# Mutations in a nanobody modelled against PhnG

The starting design is a 123-residue nanobody that sits against PhnG, a protein of the phosphonate C-P lyase system of Pseudomonadota, using its CDR2, CDR3 and framework. All structures and outcomes here are computed predictions, assessed at the interface, and none is measured.

Target sequence: MSERLLQVESSVEVNMKKTTSRNAWMAVLAHSPVSELEQQWASMPKPRFQWIRRPEHGAVMLRGCVGRTGMIFNLGEASVTRCTLQIETGEIGIAYVLGRGKRHAALAAVFDGLMQHEQRNGGDVFSSLIDRLQRRLDEQTRETTTQTFMSKVDFFMVGQGGGSK

Starting nanobody: QVKLEESGGGSVQAGGSLRLSCAASGHISSNYNMGWFRQVPGKEREGVARINRSGTSTWYADSVRDRFTISQDNAKNTVYLQMNSLKLEDTAIYYCTLEETDEGGFSRPREVWGQGTQVTVSS

Folding the sequences together gives this model.
Amino acid sequence: MSERLLQVESSVEVNMKKTTSRNAWMAVLAHSPVSELEQQWASMPKPRFQWIRRPEHGAVMLRGCVGRTGMIFNLGEASVTRCTLQIETGEIGIAYVLGRGKRHAALAAVFDGLMQHEQRNGGDVFSSLIDRLQRRLDEQTRETTTQTFMSKVDFFMVGQGGGSK
Amino acid sequence: QVKLEESGGGSVQAGGSLRLSCAASGHISSNYNMGWFRQVPGKEREGVARINRSGTSTWYADSVRDRFTISQDNAKNTVYLQMNSLKLEDTAIYYCTLEETDEGGFSRPREVWGQGTQVTVSS
Repeated sequence: MSERLLQVESSVEVNMKKTTSRNAWMAVLAHSPVSELEQQWASMPKPRFQWIRRPEHGAVMLRGCVGRTGMIFNLGEASVTRCTLQIETGEIGIAYVLGRGKRHAALAAVFDGLMQHEQRNGGDVFSSLIDRLQRRLDEQTRETTTQTFMSKVDFFMVGQGGGSK
Repeated sequence: QVKLEESGGGSVQAGGSLRLSCAASGHISSNYNMGWFRQVPGKEREGVARINRSGTSTWYADSVRDRFTISQDNAKNTVYLQMNSLKLEDTAIYYCTLEETDEGGFSRPREVWGQGTQVTVSS
């Protein structure tokens, strides 16, 4: 077979199916719109859980880079919301989300616990949710990058994607 | 101590319609979602439709989308499920549910379930 076929196949993304790491799905849950989490939540009976740490607000310093050099500067403070809970089957769910959305953090933490449970006990409900949300986040990133490129602020946009002053 | 009272179940031929009602009473928080689950004997309960208190956000299972419509009457704390174009596979016990959605609330399950109402669709 020609090398052209091999080159096309080499551009296919690596199959990461073997593991959806916990850090990866926690990030997906934290960055997805809360409405997506609410839609999954609406479809299911609600599991019991207990708080280990109730949702609480904090602040983090947002920092940016200037150009390729990576010079760091402060963009401002952003609110974060953190919580920790234990679902009734024993898994501990943790969430850390930007903003002040306690409901978002709570749902993300519950789904973190449920994803851990699914990984141990079989099933694909929450892994399918994570895959779907990741695809939507990837689409949003592509659209944002395209819009940013067209706005002609290229050398700032790489370093200030999170500059929400 | 929220209590849910369902009504409107029964038997209907395929292609027919039914309207379920669910009235909530007792101490209800200022923010909540209401909805419907259904269960075929021997299977797990599955969500059917859900609506927020203001009526501005709805969710439907794919199997009922465009055939069922959820609506609410805030003054009566009541939700309705209009079920049109009913199919044999819609036969199930339908449960009303209410979830209190106050932020940061502690973790007893905040979802209340009704006793269920039978819907039977025949050919």

Numbering is sequential along each chain and follows no antibody scheme. In the binder's framework, Phe37 rests against target Ser43, Met44 and Pro45, Trp113 also meets Pro45, and Gly47 forms a backbone-to-backbone hydrogen bond with Ser43. In CDR2, Trp59 covers target Gln39, Ala42 and Ser43, while Arg50 touches Ala42 and lies near the like charge of target Lys46. In CDR3, Glu99 engages target Trp41 and Arg103, Phe106 leans on target Trp51, and Glu111 pairs with target Lys46.

Each mutant is built on and compared with the reference, the best design so far, which at first is the starting design.

## Glu99 to Tyr and Glu111 to Asp

Both mutations alter acidic CDR3 residues. Glu99 lies against target Trp41, hydrogen-bonds to it and forms a salt bridge with target Arg103. Glu111 holds target Lys46 through packing, a salt bridge and a hydrogen bond to its backbone. The mutant ranks far worse and has no reliable pose. Tyrosine removes a charge and aspartate shortens the reach of another, so either could be responsible.

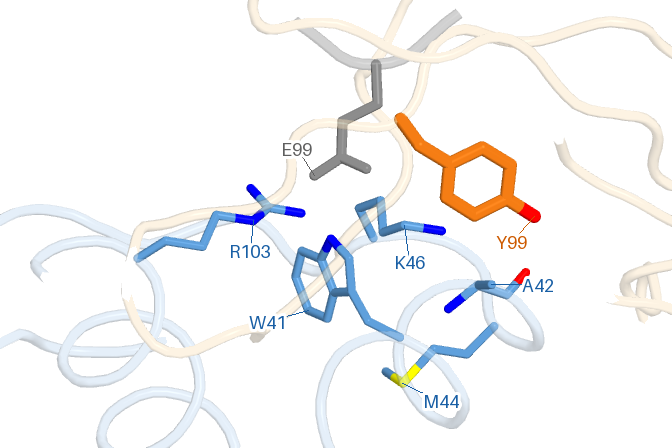
Glu99 to Tyr, with the old side chain in gray, the new one in orange and target residues, including Trp41, Lys46 and Arg103, in blue. Here and below, any dashes link polar atoms that lie close in one sampled model; the discussion ignores those that don't recur across predictions.

## Ser107 to Pro

Proline replaces CDR3 Ser107, which only grazes target Trp51. The mutation is predicted to be beneficial, and the mutant becomes the reference. Pro107 nestles against target Trp41, Phe49 and Ala106. Binder Asp102 gains a salt bridge with target Arg54, binder Phe106 reaches target Pro55 and Lys102, and binder Arg50 is no longer close to Lys46. The nonpolar ring probably suits this hydrophobic patch, and its rigidity may help arrange the loop.

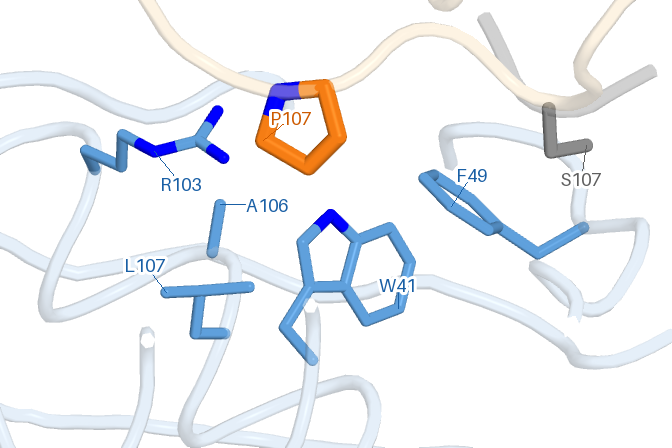
Ser107 to Pro, with target Trp41, Phe49 and Ala106.

## Glu111 to Val

Binder Glu111, which in this reference lies along target Lys46 and hydrogen-bonds to its backbone, becomes valine. This mutant comes out far behind in the prediction. It cannot be placed with confidence. Valine's short, nonpolar side chain cannot accept a hydrogen bond, which suggests that the glutamate is an important anchor.

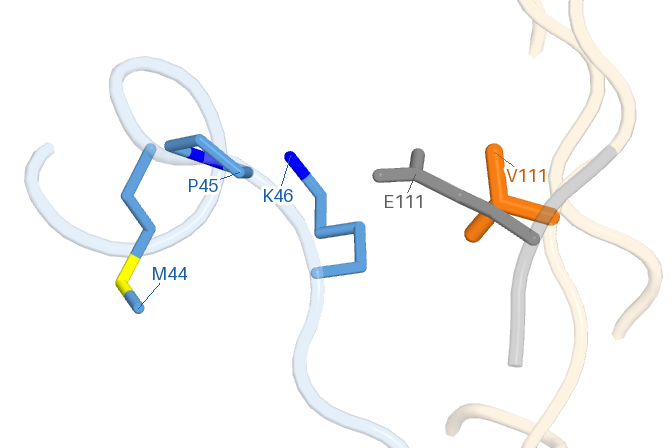
Glu111 to Val, beside target Met44, Pro45 and Lys46.

## Thr101 to Ile and Pro107 to Ile

Isoleucine replaces both Thr101, a CDR3 residue that brushes target Arg103, and Pro107, which sits on target Trp41, Phe49 and Ala106. The pair is expected to reduce affinity sharply. No dependable pose emerges. Losing proline's shape and backbone constraint is a plausible cause, although neither mutation is tested alone.

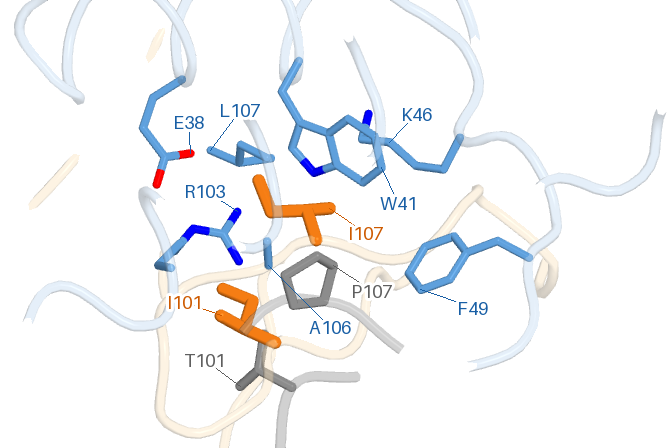
Thr101 to Ile and Pro107 to Ile, with target Trp41, Phe49, Arg103 and Ala106.

## Phe106 to Leu and Arg110 to Asn

In CDR3, Phe106 contacts target Trp51, Pro55 and Lys102, while Arg110 presses against target Arg48, another positive residue. With leucine and asparagine in their places, the design ranks better, and both mutations are carried forward.

Leu106 keeps Pro55 and Lys102 but gives up Trp51, and Asn110 has no consistent contact in this model. Binder Glu99 now lies against target Lys46 and loses its salt bridge with Arg103, so that bridge appears dispensable. Relief of the repulsion between the arginines may explain the gain, but the smaller side chain at 106 could also contribute.

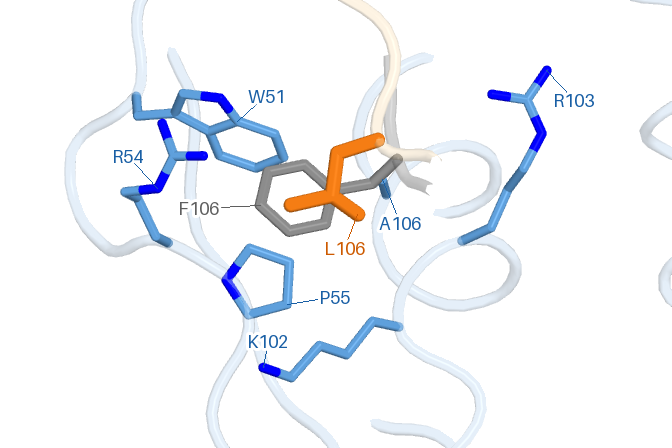
Phe106 to Leu, among target Trp51, Pro55, Lys102 and Arg103.

## Gly105 to Glu

Gly105 in CDR3 hydrogen-bonds through its backbone to target Arg103. Changing it to glutamate is expected to hurt, and the reference stands. Glu105 keeps the bond and adds packing against Arg103, though no salt bridge appears. These contacts do not explain the loss, but they illustrate that placing an acid beside an arginine need not help.

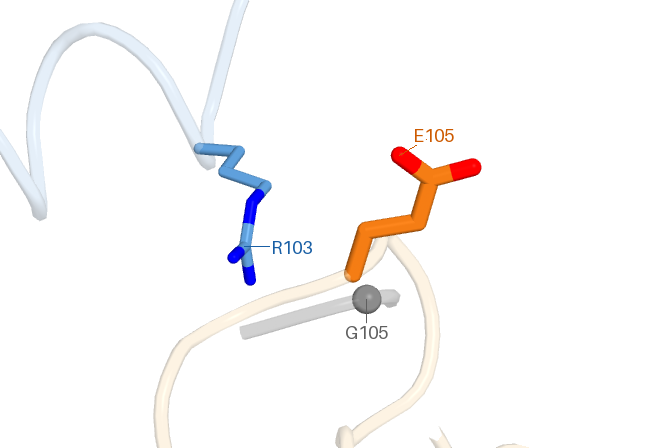
Gly105 to Glu, next to target Arg103.

## Trp59 to Tyr and Glu99 to Gln

Binder Trp59 covers the helical target residues Gln39, Ala42 and Ser43. Binder Glu99 touches target Trp41 and Lys46 and hydrogen-bonds to the former. Substituting tyrosine and glutamine is predicted to be strongly deleterious. The binder's placement becomes uncertain. Glutamine has nearly the shape of glutamate, so the lost charge may matter in these basic surroundings, but the smaller ring at 59 may share the blame.

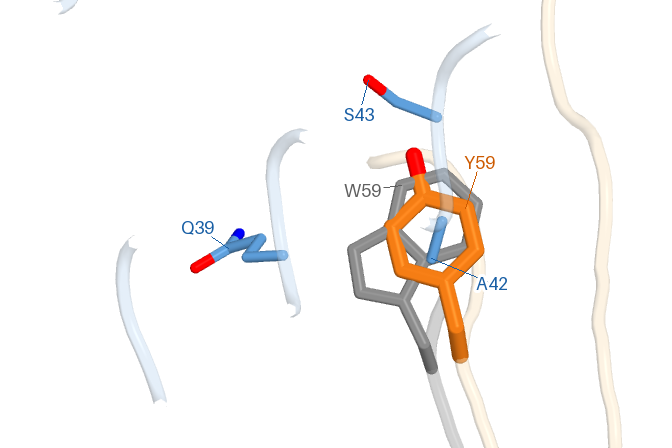
Trp59 to Tyr, with target Gln39, Ala42 and Ser43.

## Pro109 to Asp

Aspartate replaces CDR3 Pro109, which rests on target Phe49. The mutant ranks worse. The binder adopts a different pose, with Asp109 against target Arg103. A carboxylate is probably a poor substitute for a nonpolar ring beside phenylalanine, and the loop may also depend on proline's stiffness.

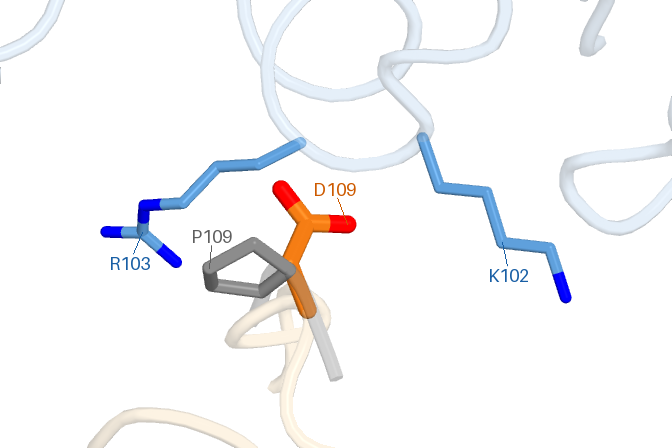
Pro109 to Asp, with target Lys102 and Arg103.

## Asn33 to Thr and Thr101 to Leu

Asn33 in CDR1 has no lasting contact with the target, and Thr101 in CDR3 only skims target Arg103. Mutating them to threonine and leucine puts the design ahead in the prediction, making it the new reference. Thr33 still lacks a steady partner and Leu101 remains marginal, but binder Leu106 now packs against target Arg103. The benefit may be indirect, through a small adjustment of CDR3, and cannot be assigned to either mutation.

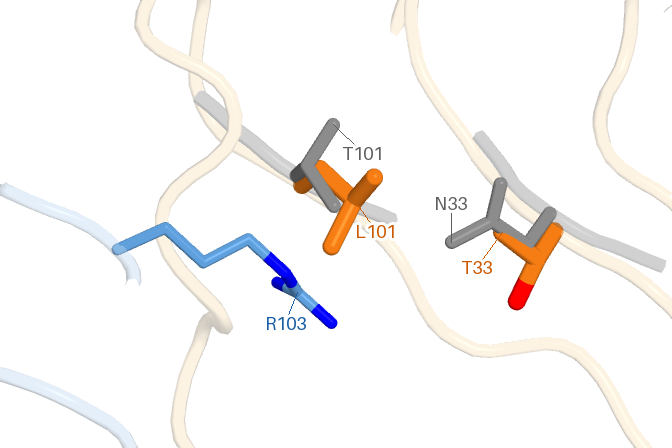
Asn33 to Thr and Thr101 to Leu, with target Arg103.

## Asp102 to Lys and Glu111 to Tyr

Binder Asp102 forms a salt bridge with target Arg54. Binder Glu111 forms one with target Lys46 and also bonds to its backbone. Their replacement by lysine and tyrosine is expected to hurt greatly. The prediction settles on no convincing pose. Lysine would face a like charge and tyrosine cannot form a salt bridge, so lost charge complementarity is a likely reason.

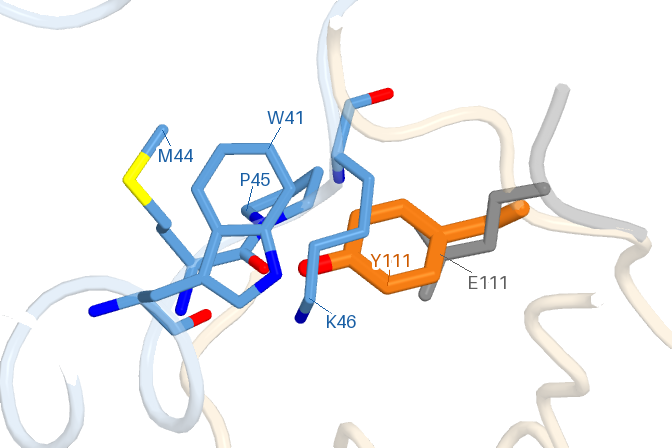
Glu111 to Tyr, near target Trp41, Met44, Pro45 and Lys46.

## Leu101 to Tyr and Pro107 to Thr

Tyrosine replaces binder Leu101, at the fringe of target Arg103, and threonine replaces Pro107, now seated on target Trp41 and Phe49. The result ranks far below the reference.

Tyr101 stays peripheral, and Thr107 makes no stable contact. Binder Leu106 leaves target Pro55, Lys102 and Arg103 for Trp41, Phe49 and Ala106. Leucine seems to fill the patch that proline vacates at the cost of its own contacts, consistent with Pro107 holding the loop in register.

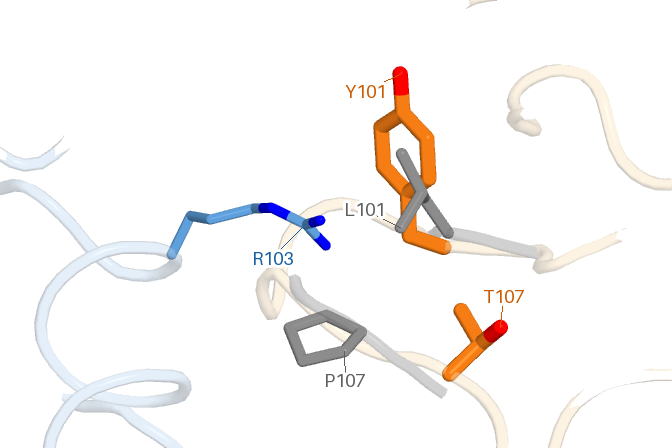
Leu101 to Tyr and Pro107 to Thr, with target Arg103.

## Pro109 to Arg and Glu111 to Lys

Basic residues replace binder Pro109, which lies against target Arg48 and Phe49, and Glu111, the partner of target Lys46. A large drop in affinity is predicted. The model offers no trustworthy placement. Repulsion is a reasonable inference, since each mutation brings a positive charge toward a positive residue of the same target loop.

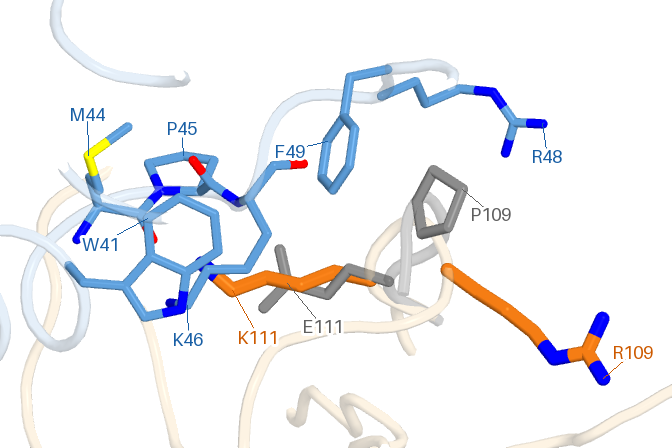
Pro109 to Arg and Glu111 to Lys, with target Lys46, Arg48 and Phe49.

## Leu101 to Ile and Gly105 to Ser

Binder Leu101, in faint contact with target Arg103, becomes isoleucine, and Gly105, whose backbone bonds to that arginine, becomes serine. The pair is predicted to be neutral and is not retained. Ser105 preserves the bond and adds packing against Arg103, while Ile101 has no regular contact and binder Leu106 loses touch with the arginine. These small gains and losses may cancel.

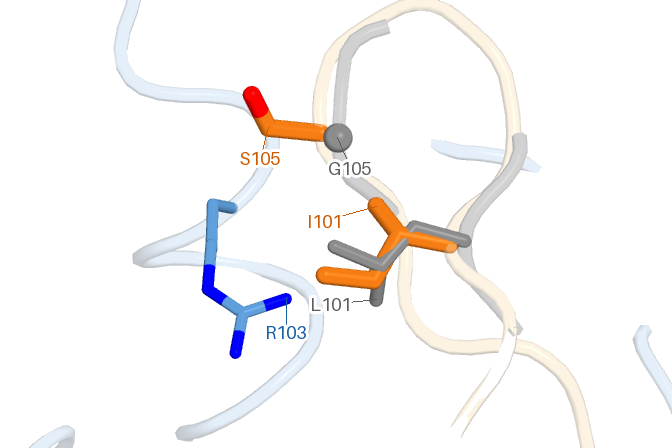
Leu101 to Ile and Gly105 to Ser, beside target Arg103.

## Gly105 to Tyr

Here binder Gly105, with its backbone hydrogen bond to target Arg103, takes on a large aromatic side chain. The mutant ranks about level with the reference, which stays unchanged. The bond survives, and binder Leu106 again loses its Arg103 contact. The position evidently has room, so the earlier penalty for glutamate may reflect charge more than size.

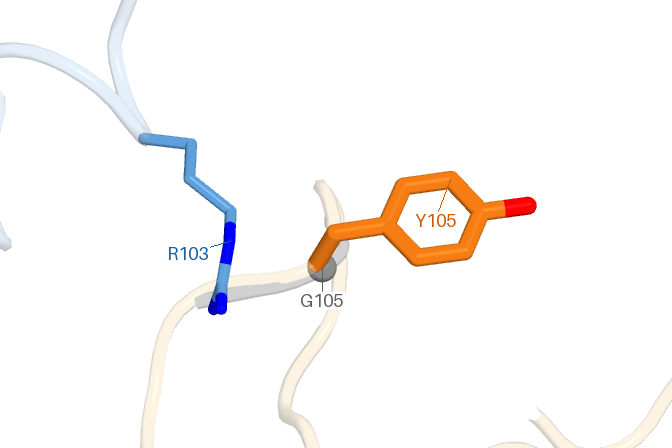
Gly105 to Tyr, with target Arg103.

## Trp59 to Tyr and Pro109 to Leu

Tyrosine replaces binder Trp59 over target Gln39, Ala42 and Ser43, and leucine replaces Pro109 beside target Arg48 and Phe49. The mutant falls behind in the prediction. Tyr59 touches the same helical residues, whereas Leu109 makes no persistent contact and binder Asn110 comes to rest on Arg48. The lost proline packing is the more visible explanation, though tyrosine may also cover the helix less well.

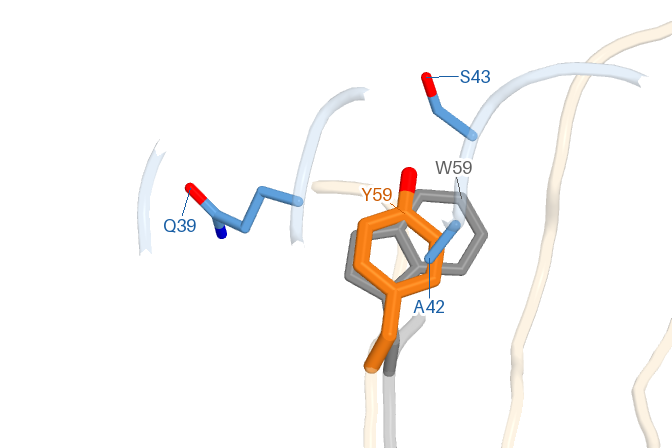
Trp59 to Tyr, alongside target Gln39, Ala42 and Ser43.

## Leu106 to Glu and Pro109 to Tyr

Binder Leu106 contacts target Pro55, Lys102 and Arg103, and Pro109 contacts target Arg48 and Phe49. Changing them to glutamate and tyrosine is predicted to be deleterious. Glu106 meets target Pro55, Lys102 and Ala106 without forming a salt bridge, and Tyr109 only brushes target Pro47, Arg48 and Phe49. Looser packing at 109 and an unpaired charge at 106 could each be costly.

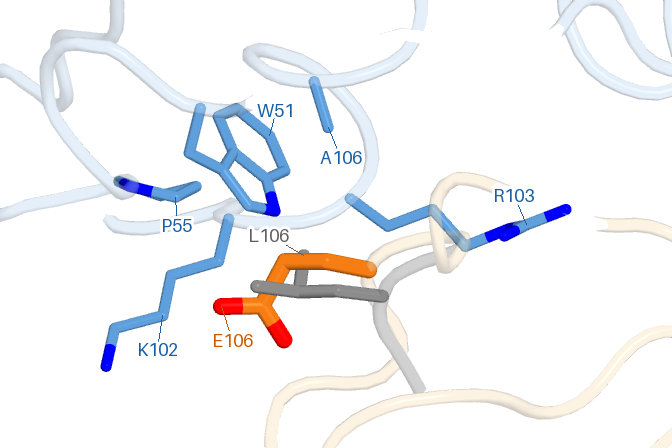
Leu106 to Glu, with target Pro55, Lys102, Arg103 and Ala106.

## Arg50 to Asn

Asparagine replaces CDR2 Arg50, which touches target Ala42 and in this reference again lies near the positive charge of target Lys46. The mutant ranks far worse. The pose changes, leaving Asn50 in glancing contact with target Arg54. Despite the apparent repulsion, arginine may support the original arrangement through its long side chain or through interactions within the binder.

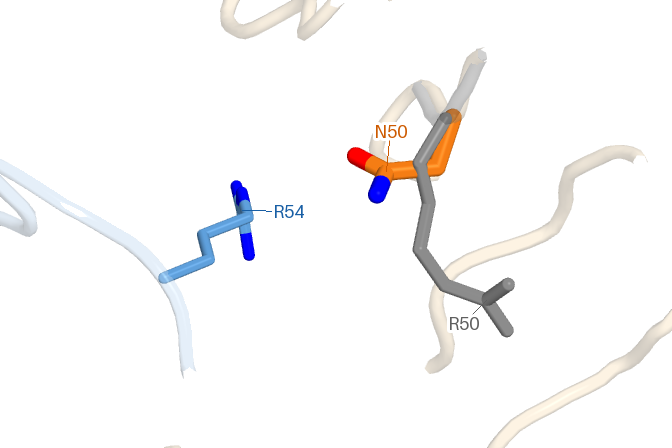
Arg50 to Asn, with target Arg54.

## Arg50 to Glu and Leu106 to Glu

Glutamate replaces both binder Arg50, next to target Ala42 and Lys46, and Leu106, against target Pro55, Lys102 and Arg103. The combination is expected to reduce affinity severely. No well-defined pose is found. Because asparagine at 50 is also very costly, the loss of arginine is a likely contributor, although Glu106 may add to the penalty.

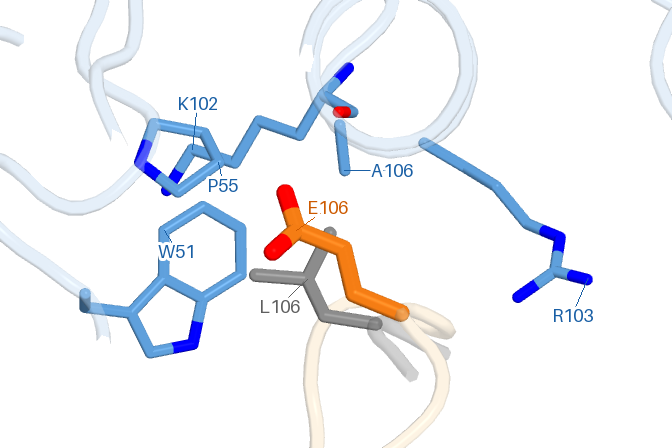
Leu106 to Glu, near target Trp51, Pro55, Lys102 and Arg103.

## The resulting design

The best design overall carries Asn33 to Thr, Thr101 to Leu, Phe106 to Leu, Ser107 to Pro and Arg110 to Asn. It ranks far better than the start, and its interface is predicted with confidence. In this model, binder Asn110 also hydrogen-bonds to target Arg48.

Final sequence: QVKLEESGGGSVQAGGSLRLSCAASGHISSNYTMGWFRQVPGKEREGVARINRSGTSTWYADSVRDRFTISQDNAKNTVYLQMNSLKLEDTAIYYCTLEELDEGGLPRPNEVWGQGTQVTVSS

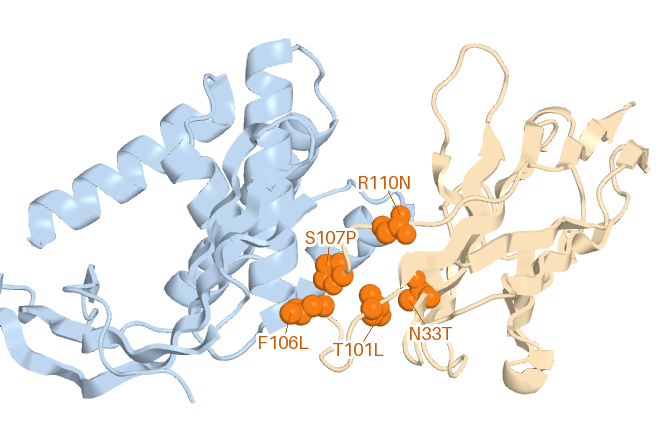
The whole final complex, with the target in pale blue, the binder in pale orange and side chains that differ from the start as orange spheres.

## What the predictions favor against PhnG

This site combines a hydrophobic patch at target Trp41 and Phe49 with several basic residues, and the predictions favor a CDR3 that matches both. Binder prolines at 107 and 109 supply compact, rigid packing, and every mutant that replaces either ranks lower. Leucine at 106 suits target Pro55, Lys102 and Arg103.

Acidic side chains are favored at particular places. The clearest case is binder Glu111, which reaches both the charge and the backbone of target Lys46. Binder Glu99 at target Trp41 and Asp102 at target Arg54 also appear worth keeping, though they are changed only in double mutants. A neutral polar residue at 110 fits beside target Arg48. Position 105 bonds through its backbone and tolerates serine or tyrosine.

Outside CDR3, the preferred design keeps Arg50 and Trp59 against the target helix. Framework Phe37, Gly47 and Trp113 hold the stretch from target Ser43 to Pro45, but are untested.

The predictions argue against positive charges at binder positions 109 to 111, and equally against adding acids merely because a target lysine or arginine is near: mutants with new acids at 50, 105, 106 or 109 all come out behind.